A lysine projects from a helix of the target, a globin domain-containing protein from Trichinellida, into a site lined with leucines, aromatic rings and polar side chains. The binder is a nanobody facing it with all three CDR loops. Every structure and binding outcome described here is computed, not measured.

The target sequence is: MSILKEHLEKIPINATNGGLFYKTFFTVAPPEYSKFFGMDKINPADVPGMTKFQLLGQDFLKQINKFVDCASNEDAFKKEIQQFVTNHKNYNVGPSELEKAEPAFMTFLESMTGVTPEQKTAWHGFFTKFMQAVTAC

The starting nanobody is: QVQLQESGGGLVQPGGSLRLSCAASGSLSRFDFHGWYRQAPGKQRELVAAITSGGSTGYADSVKGRFTISRDNAKNTVYLQMNSLKPEDTAVYYCTASTVKSLPEYWGQGTQVTVSS

Computed backbone of the complex, before any changes:
Amino acid sequence: MSILKEHLEKIPINATNGGLFYKTFFTVAPPEYSKFFGMDKINPADVPGMTKFQLLGQDFLKQINKFVDCASNEDAFKKEIQQFVTNHKNYNVGPSELEKAEPAFMTFLESMTGVTPEQKTAWHGFFTKFMQAVTAC
Amino acid sequence: QVQLQESGGGLVQPGGSLRLSCAASGSLSRFDFHGWYRQAPGKQRELVAAITSGGSTGYADSVKGRFTISRDNAKNTVYLQMNSLKPEDTAVYYCTASTVKSLPEYWGQGTQVTVSS
Repeated sequence: MSILKEHLEKIPINATNGGLFYKTFFTVAPPEYSKFFGMDKINPADVPGMTKFQLLGQDFLKQINKFVDCASNEDAFKKEIQQFVTNHKNYNVGPSELEKAEPAFMTFLESMTGVTPEQKTAWHGFFTKFMQAVTAC
Repeated sequence: QVQLQESGGGLVQPGGSLRLSCAASGSLSRFDFHGWYRQAPGKQRELVAAITSGGSTGYADSVKGRFTISRDNAKNTVYLQMNSLKPEDTAVYYCTASTVKSLPEYWGQGTQVTVSS
């Protein structure tokens, strides 16, 4: 079981944690980027109570678990990323927006479980590989 | 432009079941979030069920365990299965669709559900 998988198993995939992820995202993102999501009028403190972000955040947690589950199989990983990019083609979510997800996710992990130096290195390697695959699409 | 149309409402006895349908004129794949809202006479509109493009679902406490939302992309339709209906479920039910970027949602015209003996 990978270090990434063991870390993720400490975080239940549910609507509560999904909302907390999006609260963290809107708290740490530069203000100009919150406008991409129509959030310039929404207080991050209110986000955990919003059903929309609870469920979308749960989806994010499901998706990152899928990526980690196939990370050791290069063909499966690339295929999963291609499917993800295809499914989100109509969103205003490109490589620059996805790069903002890494800092937010790491902040979220720190708040939920703490992050060891070894875990931090492993996640950075994962996001580097992820962004390389997204850019190649 | 997407248009949403609800159907499947009607009169039903307490304990009965209904299945509401929400048909879209365009592809559902462009939307991230679908909801069923209801509004009873003299009450504020409330969200009763929601589903995302990723399949996550959420329910109001008052309907948990009795209502099920689902999405069929091939039929461009979102469903609300309502079981064990109670008089307090009486309302006009509206379906909605939105993207992650947009707070304004597309709304259907509504379908009446009446639960009465």

Numbering runs sequentially along each chain and follows no antibody scheme. At the outset, the nanobody's CDR3 backbone hydrogen bonds to that lysine, Lys52. CDR2 lies over target Leu55, Leu56 and Asp59, and CDR1 reaches target Thr51, Lys52 and Tyr91. Each design makes one or more swaps in the best nanobody so far, called the parent, and is compared with it.

In the A50N design, predicted recognition of the target is far poorer. Ala50, in the nanobody's CDR2, only grazes target Thr51 and Leu55, and with asparagine the model finds no reliable pose. A larger, polar side chain may lack both room and hydrogen-bond partners beside that leucine. Alanine stays.

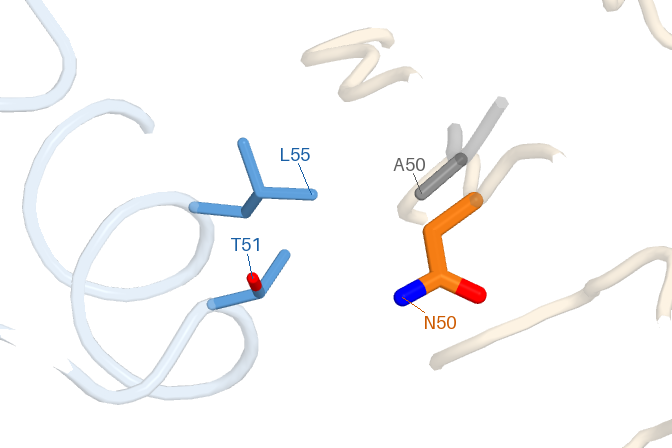
A50N beside target Thr51 and Leu55, with the old side chain in gray, the new one in orange and target residues in blue. These views use one predicted model apiece and draw its polar contacts as dashes; the text follows the consensus of the predictions, so the two can differ.

With F31Y, T57G and G58Q together, predicted binding falls steeply. In the parent, Phe31 of CDR1 brushes target Tyr91, while Thr57 and Gly58 of CDR2 brush target Leu55. The design has no dependable placement, which such light contacts do not explain. Moving a glycine could alter the loop's shape, but no swap is isolated, and none is kept.

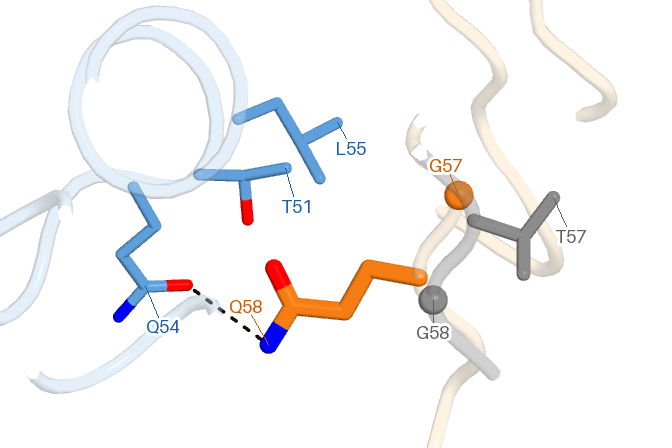
G58Q and T57G, with target Thr51, Gln54 and Leu55.

After S56L, the nanobody is predicted to hold the target much more loosely than the parent does. Its CDR2 Ser56 rests against target Leu55 and hydrogen bonds to Gln58, Asp59 and Lys62. Leucine leaves the docking uncertain. It might seem a good partner for Leu55, but it probably crowds a polar cluster that a small hydroxyl serves well. Serine remains.

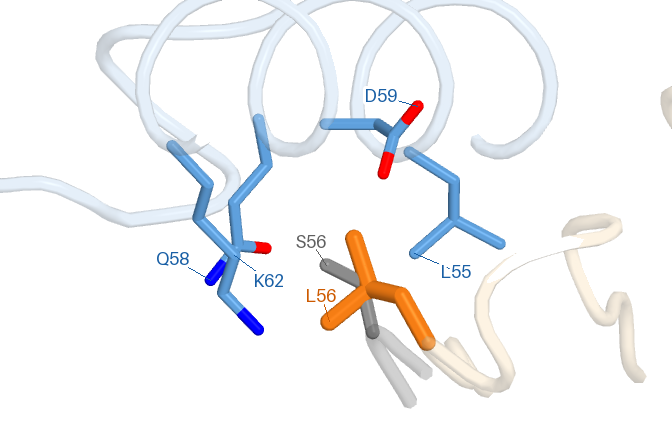
S56L among target Leu55, Gln58, Asp59 and Lys62.

The design carrying G54K, G55S and S98T is predicted to recognize the target less well. The parent's CDR2 glycines lie lightly against target Asp59, with Gly55 also near Lys62, and its CDR3 Ser98 just reaches target Lys52. No convincing pose emerges. Glycine permits turns that other residues resist, so CDR2 may be strained, though the serine swap could also contribute. All three are dropped.

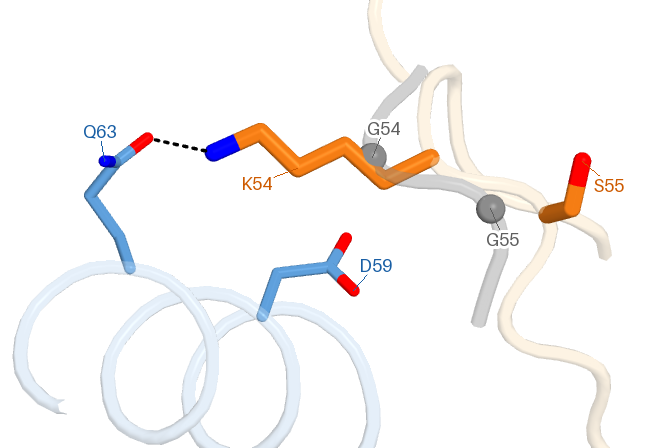
G54K and G55S near target Asp59 and Gln63.

Predicted binding goes down sharply with A50I, T52D and S56G, all in CDR2. Besides the Ala50 and Ser56 contacts already described, these swaps put at risk the way nanobody Thr52 nestles against target Leu55 and Leu56 while hydrogen bonding to Asp59. The model cannot settle on a complex. An aspartate facing Asp59 could be repelled, and glycine lacks serine's hydroxyl, but the causes cannot be separated. The parent stands.

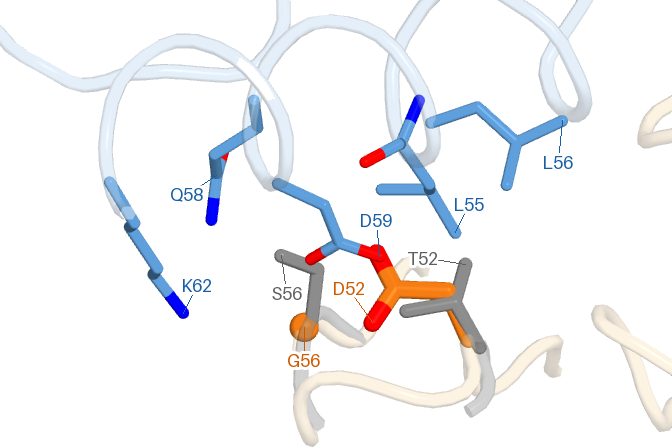
S56G and T52D, laid onto the parent's pose, with target Leu55, Leu56, Gln58, Asp59 and Lys62.

After R30M, F31V and G54H, the predicted grip is far looser. The nanobody's Arg30 and Phe31 only skim target Tyr91 from CDR1, and its Gly54 skims target Asp59. Again the pose is unresolved. Both designs that replace Gly54 fare badly, which hints that the turn needs glycine, although each has other swaps. These changes are set aside.

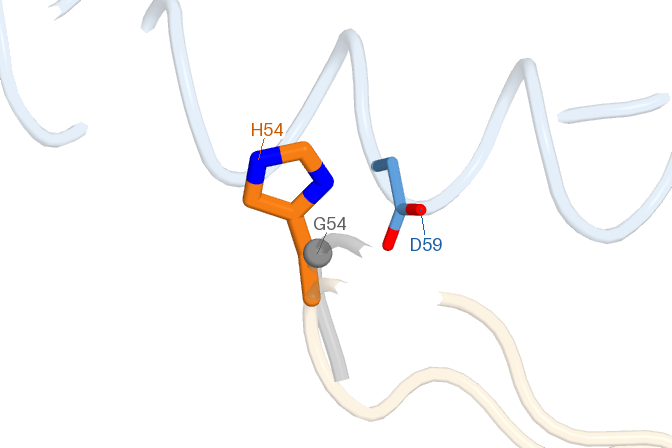
G54H next to target Asp59.

In the T99S design, predicted recognition is better. This CDR3 position hydrogen bonds to target Lys52 through its backbone, both as threonine and as serine, while the backbone bond from nanobody Ser102 to the same lysine disappears. The contacts therefore do not explain the gain. Removing a methyl group may let the loop settle more comfortably. This design becomes the parent.

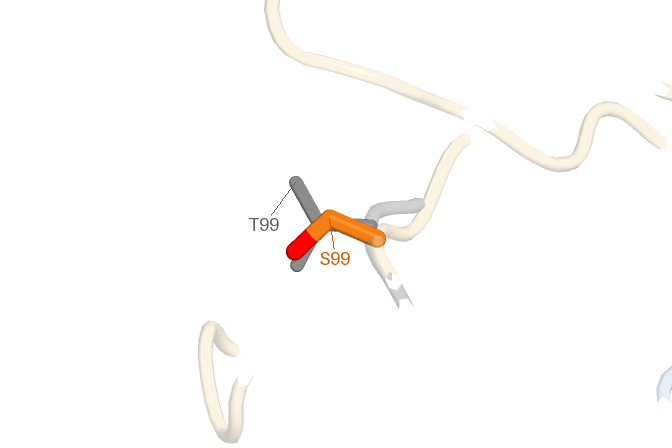
T99S, with no target residue close enough to be drawn.

With K101F, predicted binding goes up. The parent's CDR3 Lys101 leans on target Asn92, whereas phenylalanine settles against target Phe25, Phe37 and Met39. The backbone bond from nanobody Ser102 to target Lys52 also returns. The likely benefit is that an aromatic ring can bury itself among nonpolar side chains where a charged lysine would be costly. Phe101 is carried forward.

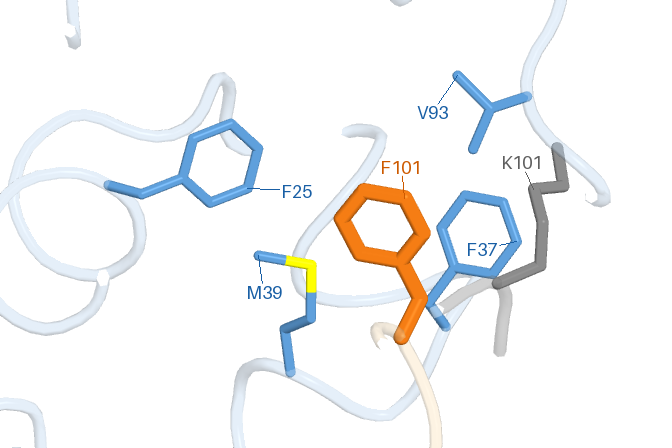
K101F, with the old binder laid onto the new pose, near target Phe25, Phe37, Met39 and Val93.

After F31Y alone, the nanobody is expected to hold on about as tightly as the parent. In this parent, CDR1 Phe31 has no consistent contact with the target, and tyrosine merely grazes target Tyr91. The added hydroxyl seems to have little to do at the rim of the site. The parent is unchanged.

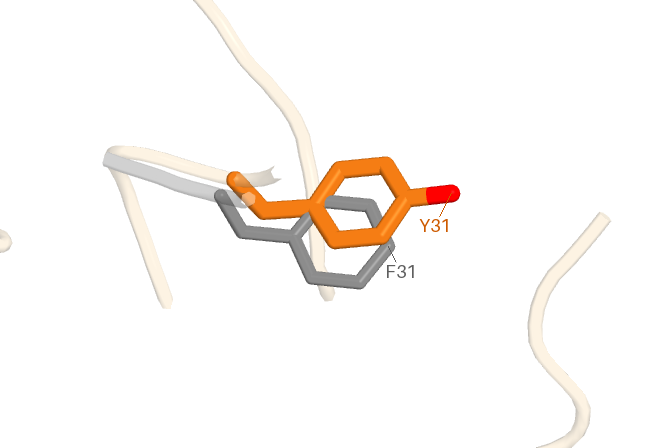
F31Y, with no target residue near enough to appear.

Recognition of the target is predicted to be far poorer in the T52G design, which has no trustworthy pose. This swap isolates the nanobody's CDR2 Thr52. Threonine offers a methyl group suited to target Leu55 and Leu56 and a hydroxyl suited to Asp59. Glycine offers neither and may also slacken the loop. Threonine is retained.

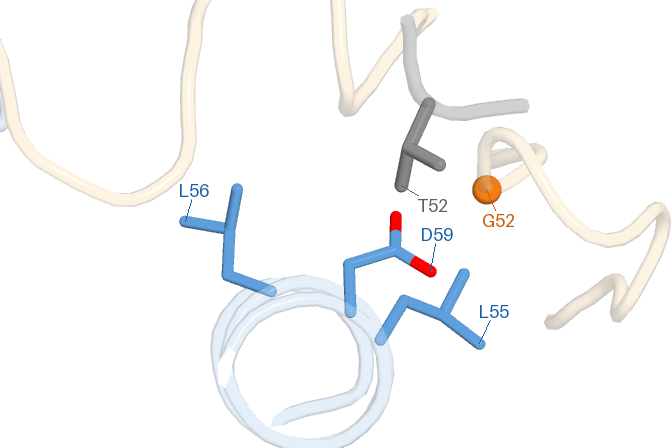
T52G facing target Leu55, Leu56 and Asp59.

Predicted binding stays about level with R30N. The parent's CDR1 Arg30 lies against target Asn90, and asparagine only brushes Asn90 and Tyr91. Elsewhere, nanobody Val100 gains contact with target Phe53, and Ser102 loses its backbone bond to target Lys52. These changes may offset one another, and the arginine's charge appears dispensable. The swap is not adopted.

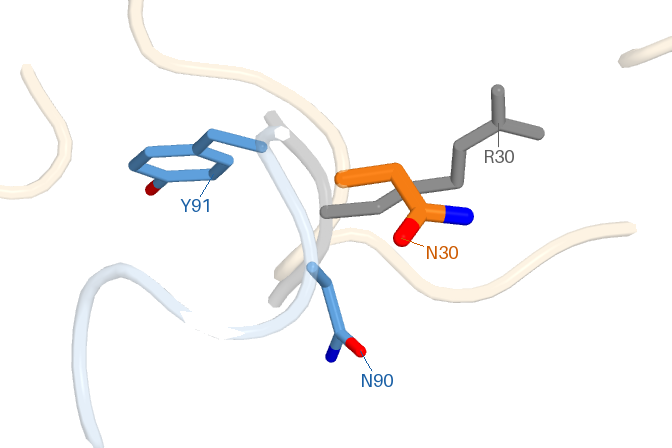
R30N beside target Asn90 and Tyr91.

After F31Y, V100K and P104R, the nanobody is predicted to hold on more tightly than the parent. In CDR3, Val100 sits against target Tyr22 and Leu56. Lysine gives up Tyr22, keeps Leu56 and adds a hydrogen bond to target His88, as a long carbon chain with a polar tip can. Nanobody Tyr31 again grazes target Tyr91, and CDR3 position 104 makes no lasting contact as proline or arginine.

The neighbors adjust too. Nanobody Phe33 meets target Thr51, the Gly54 backbone bonds to target Asp59, and Phe101 trades target Phe25 for Tyr91. F31Y was neutral alone, so V100K is a plausible contributor, but it is not isolated, and removing a proline could reshape the loop. All three swaps enter the parent.

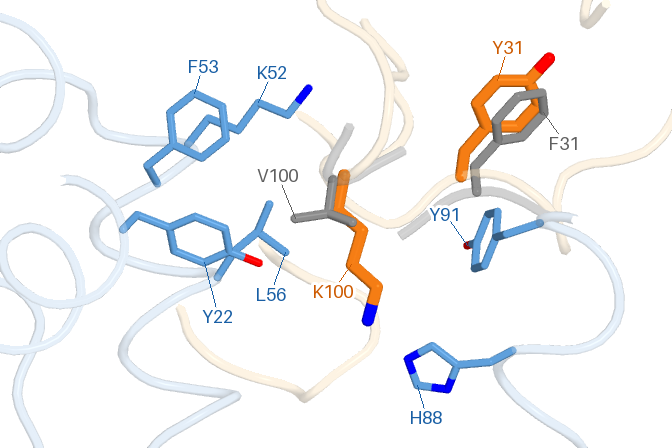
V100K and F31Y, with target Tyr22, Lys52, Phe53, Leu56, His88 and Tyr91.

In the S98T design, predicted recognition is much poorer. CDR3 Ser98 now hydrogen bonds to target Lys52, and threonine keeps that bond while also pressing against the lysine. The nanobody gains contacts from Ser29 to target Tyr91 and from Asp32 to target Leu56, plus a salt bridge from Glu105 to Lys52. However, it loses the Asp32 hydrogen bond to Tyr91, the Phe33 contact with target Thr51 and the Ser99 backbone bond to Lys52. The extra methyl group apparently disturbs a close fit, and the new contacts do not compensate. Serine stays.

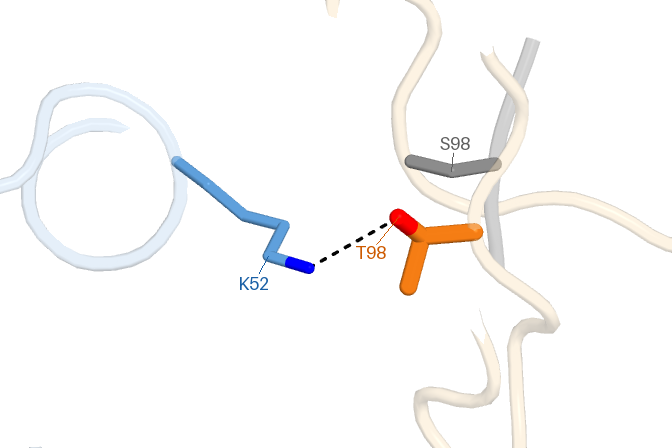
S98T against target Lys52.

With S29T, T52I and L103F, predicted binding drops heavily. In the parent, CDR1 Ser29 hydrogen bonds to target Asn90, CDR2 Thr52 spans the target's leucines and Asp59, and CDR3 Leu103 tucks against target Met39, Ile42 and Phe53. The design cannot be placed with confidence. Isoleucine lacks threonine's hydroxyl and phenylalanine may overfill the leucine's space, but either explanation is tentative. None is kept.

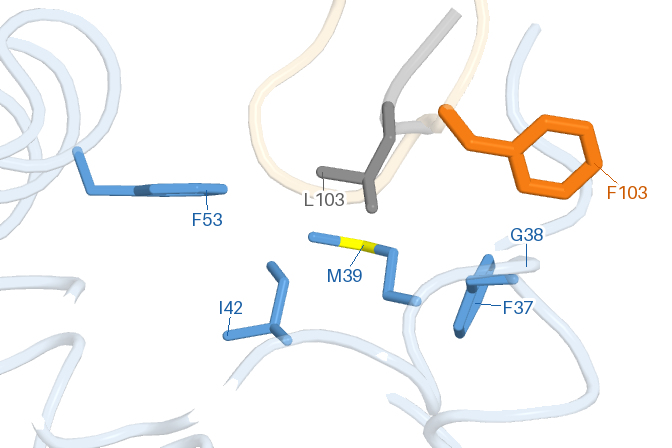
L103F, laid onto the parent's pose, with target Phe37, Gly38, Met39, Ile42 and Phe53.

After the CDR3 swaps S99A, K100Y and F101L, the predicted hold is looser than the parent's, and the pose shifts. Ala99 rests on target Tyr91, where Ser99 had a backbone bond to Lys52. Tyr100 leaves target Leu56 and His88 for Tyr22, Asp59, Phe60, Gln63 and Phe84. Leu101 abandons the phenylalanine's seat among target Phe37, His88, Tyr91 and Val93, meeting Phe25, Phe60 and Ala101 and bonding through its backbone to Tyr22.

Nanobody Val2, Leu28 and Arg30 also find new partners, but Asp32 loses its bond to target Tyr91, Phe33 leaves target Thr51, and Thr52 leaves target Leu56. Extensive new packing seems a poor exchange for the established fit across the loops. The parent is retained.

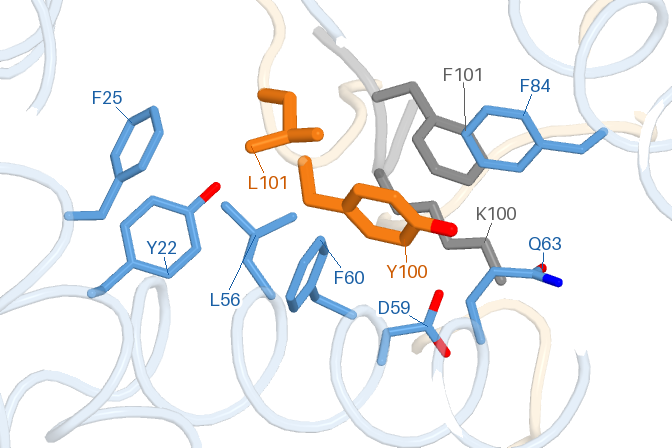
K100Y and F101L, with the old binder laid onto the new pose, among target Tyr22, Phe25, Leu56, Asp59, Phe60, Gln63 and Phe84.

The design with S29K, F33H and L103V is predicted to recognize the target far less well. Its pose is undetermined. The swaps replace the CDR1 serine that bonds to target Asn90, the CDR1 ring that covers target Thr51 and Lys52, and the CDR3 leucine against target Met39, Ile42 and Phe53. Histidine is more polar than phenylalanine and valine has less reach than leucine, so nonpolar packing may suffer, though no single swap can be blamed. All are discarded.

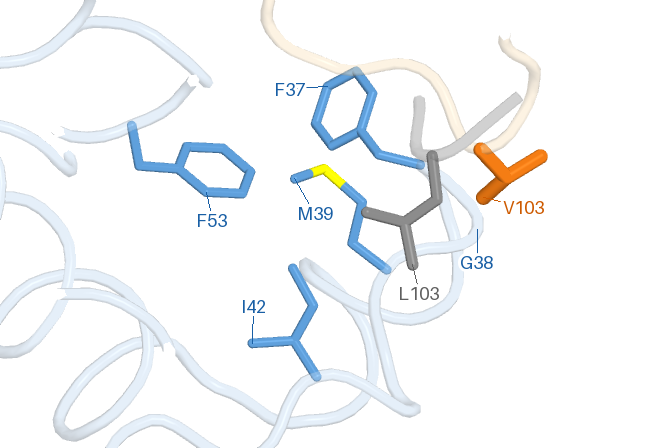
L103V, laid onto the parent's pose, with target Phe37, Gly38, Met39, Ile42 and Phe53.

Predicted binding goes far down with S98A. The hydrogen bond from CDR3 Ser98 to target Lys52 gives way to a faint touch from alanine. Taken with S98T, this suggests that the position needs both a hydroxyl and a small, unbranched shape. Serine is kept.

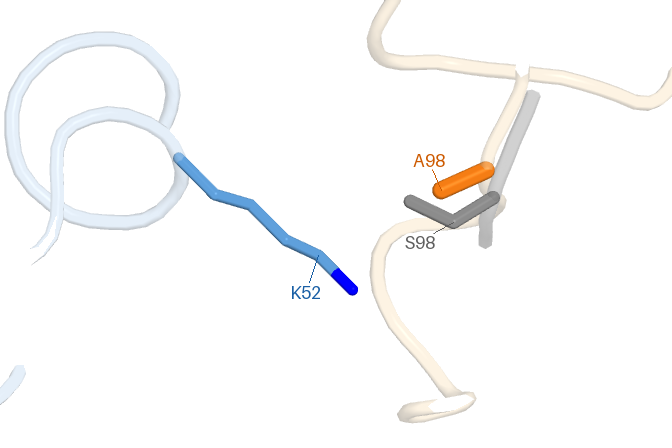
S98A near target Lys52.

The best design overall carries F31Y, T99S, V100K, K101F and P104R. It is predicted to bind far better than the starting nanobody, with moderate confidence in the modelled interface.

Its sequence is: QVQLQESGGGLVQPGGSLRLSCAASGSLSRYDFHGWYRQAPGKQRELVAAITSGGSTGYADSVKGRFTISRDNAKNTVYLQMNSLKPEDTAVYYCTASSKFSLREYWGQGTQVTVSS

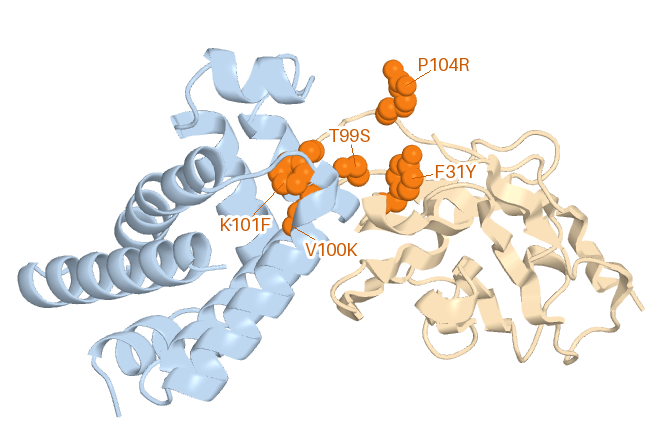
The final complex, with the target in pale blue, the binder in pale orange and side chains that differ from the start as orange spheres.

For this target, the predictions favor a close, polar fit around Lys52, supplied by the nanobody's Ser98 and the backbone of Ser99 and Ser102. Threonine is disfavored at 98 and 99, as is alanine at 98. They favor an aromatic ring at nanobody position 101, seated among target Phe37, His88, Tyr91 and Val93. Lys100 reaching target His88 and Leu103 against target Met39, Ile42 and Phe53 complete CDR3, although neither was tested alone.

Along the target helix bearing Leu55 and Asp59, the predictions favor small CDR2 residues: alanine at 50, hydroxyl-bearing Thr52 and Ser56, and probably glycine at 54 and 55. In CDR1, nanobody Ser29, Asp32 and Phe33 hold the contacts with target Asn90, Tyr91 and Thr51, while positions 30 and 31 tolerate the single swaps tried. The modelled results argue against adding bulk to CDR2, removing the hydroxyls that face target Lys52 and Asp59, or gaining new contacts at the expense of this shared fit.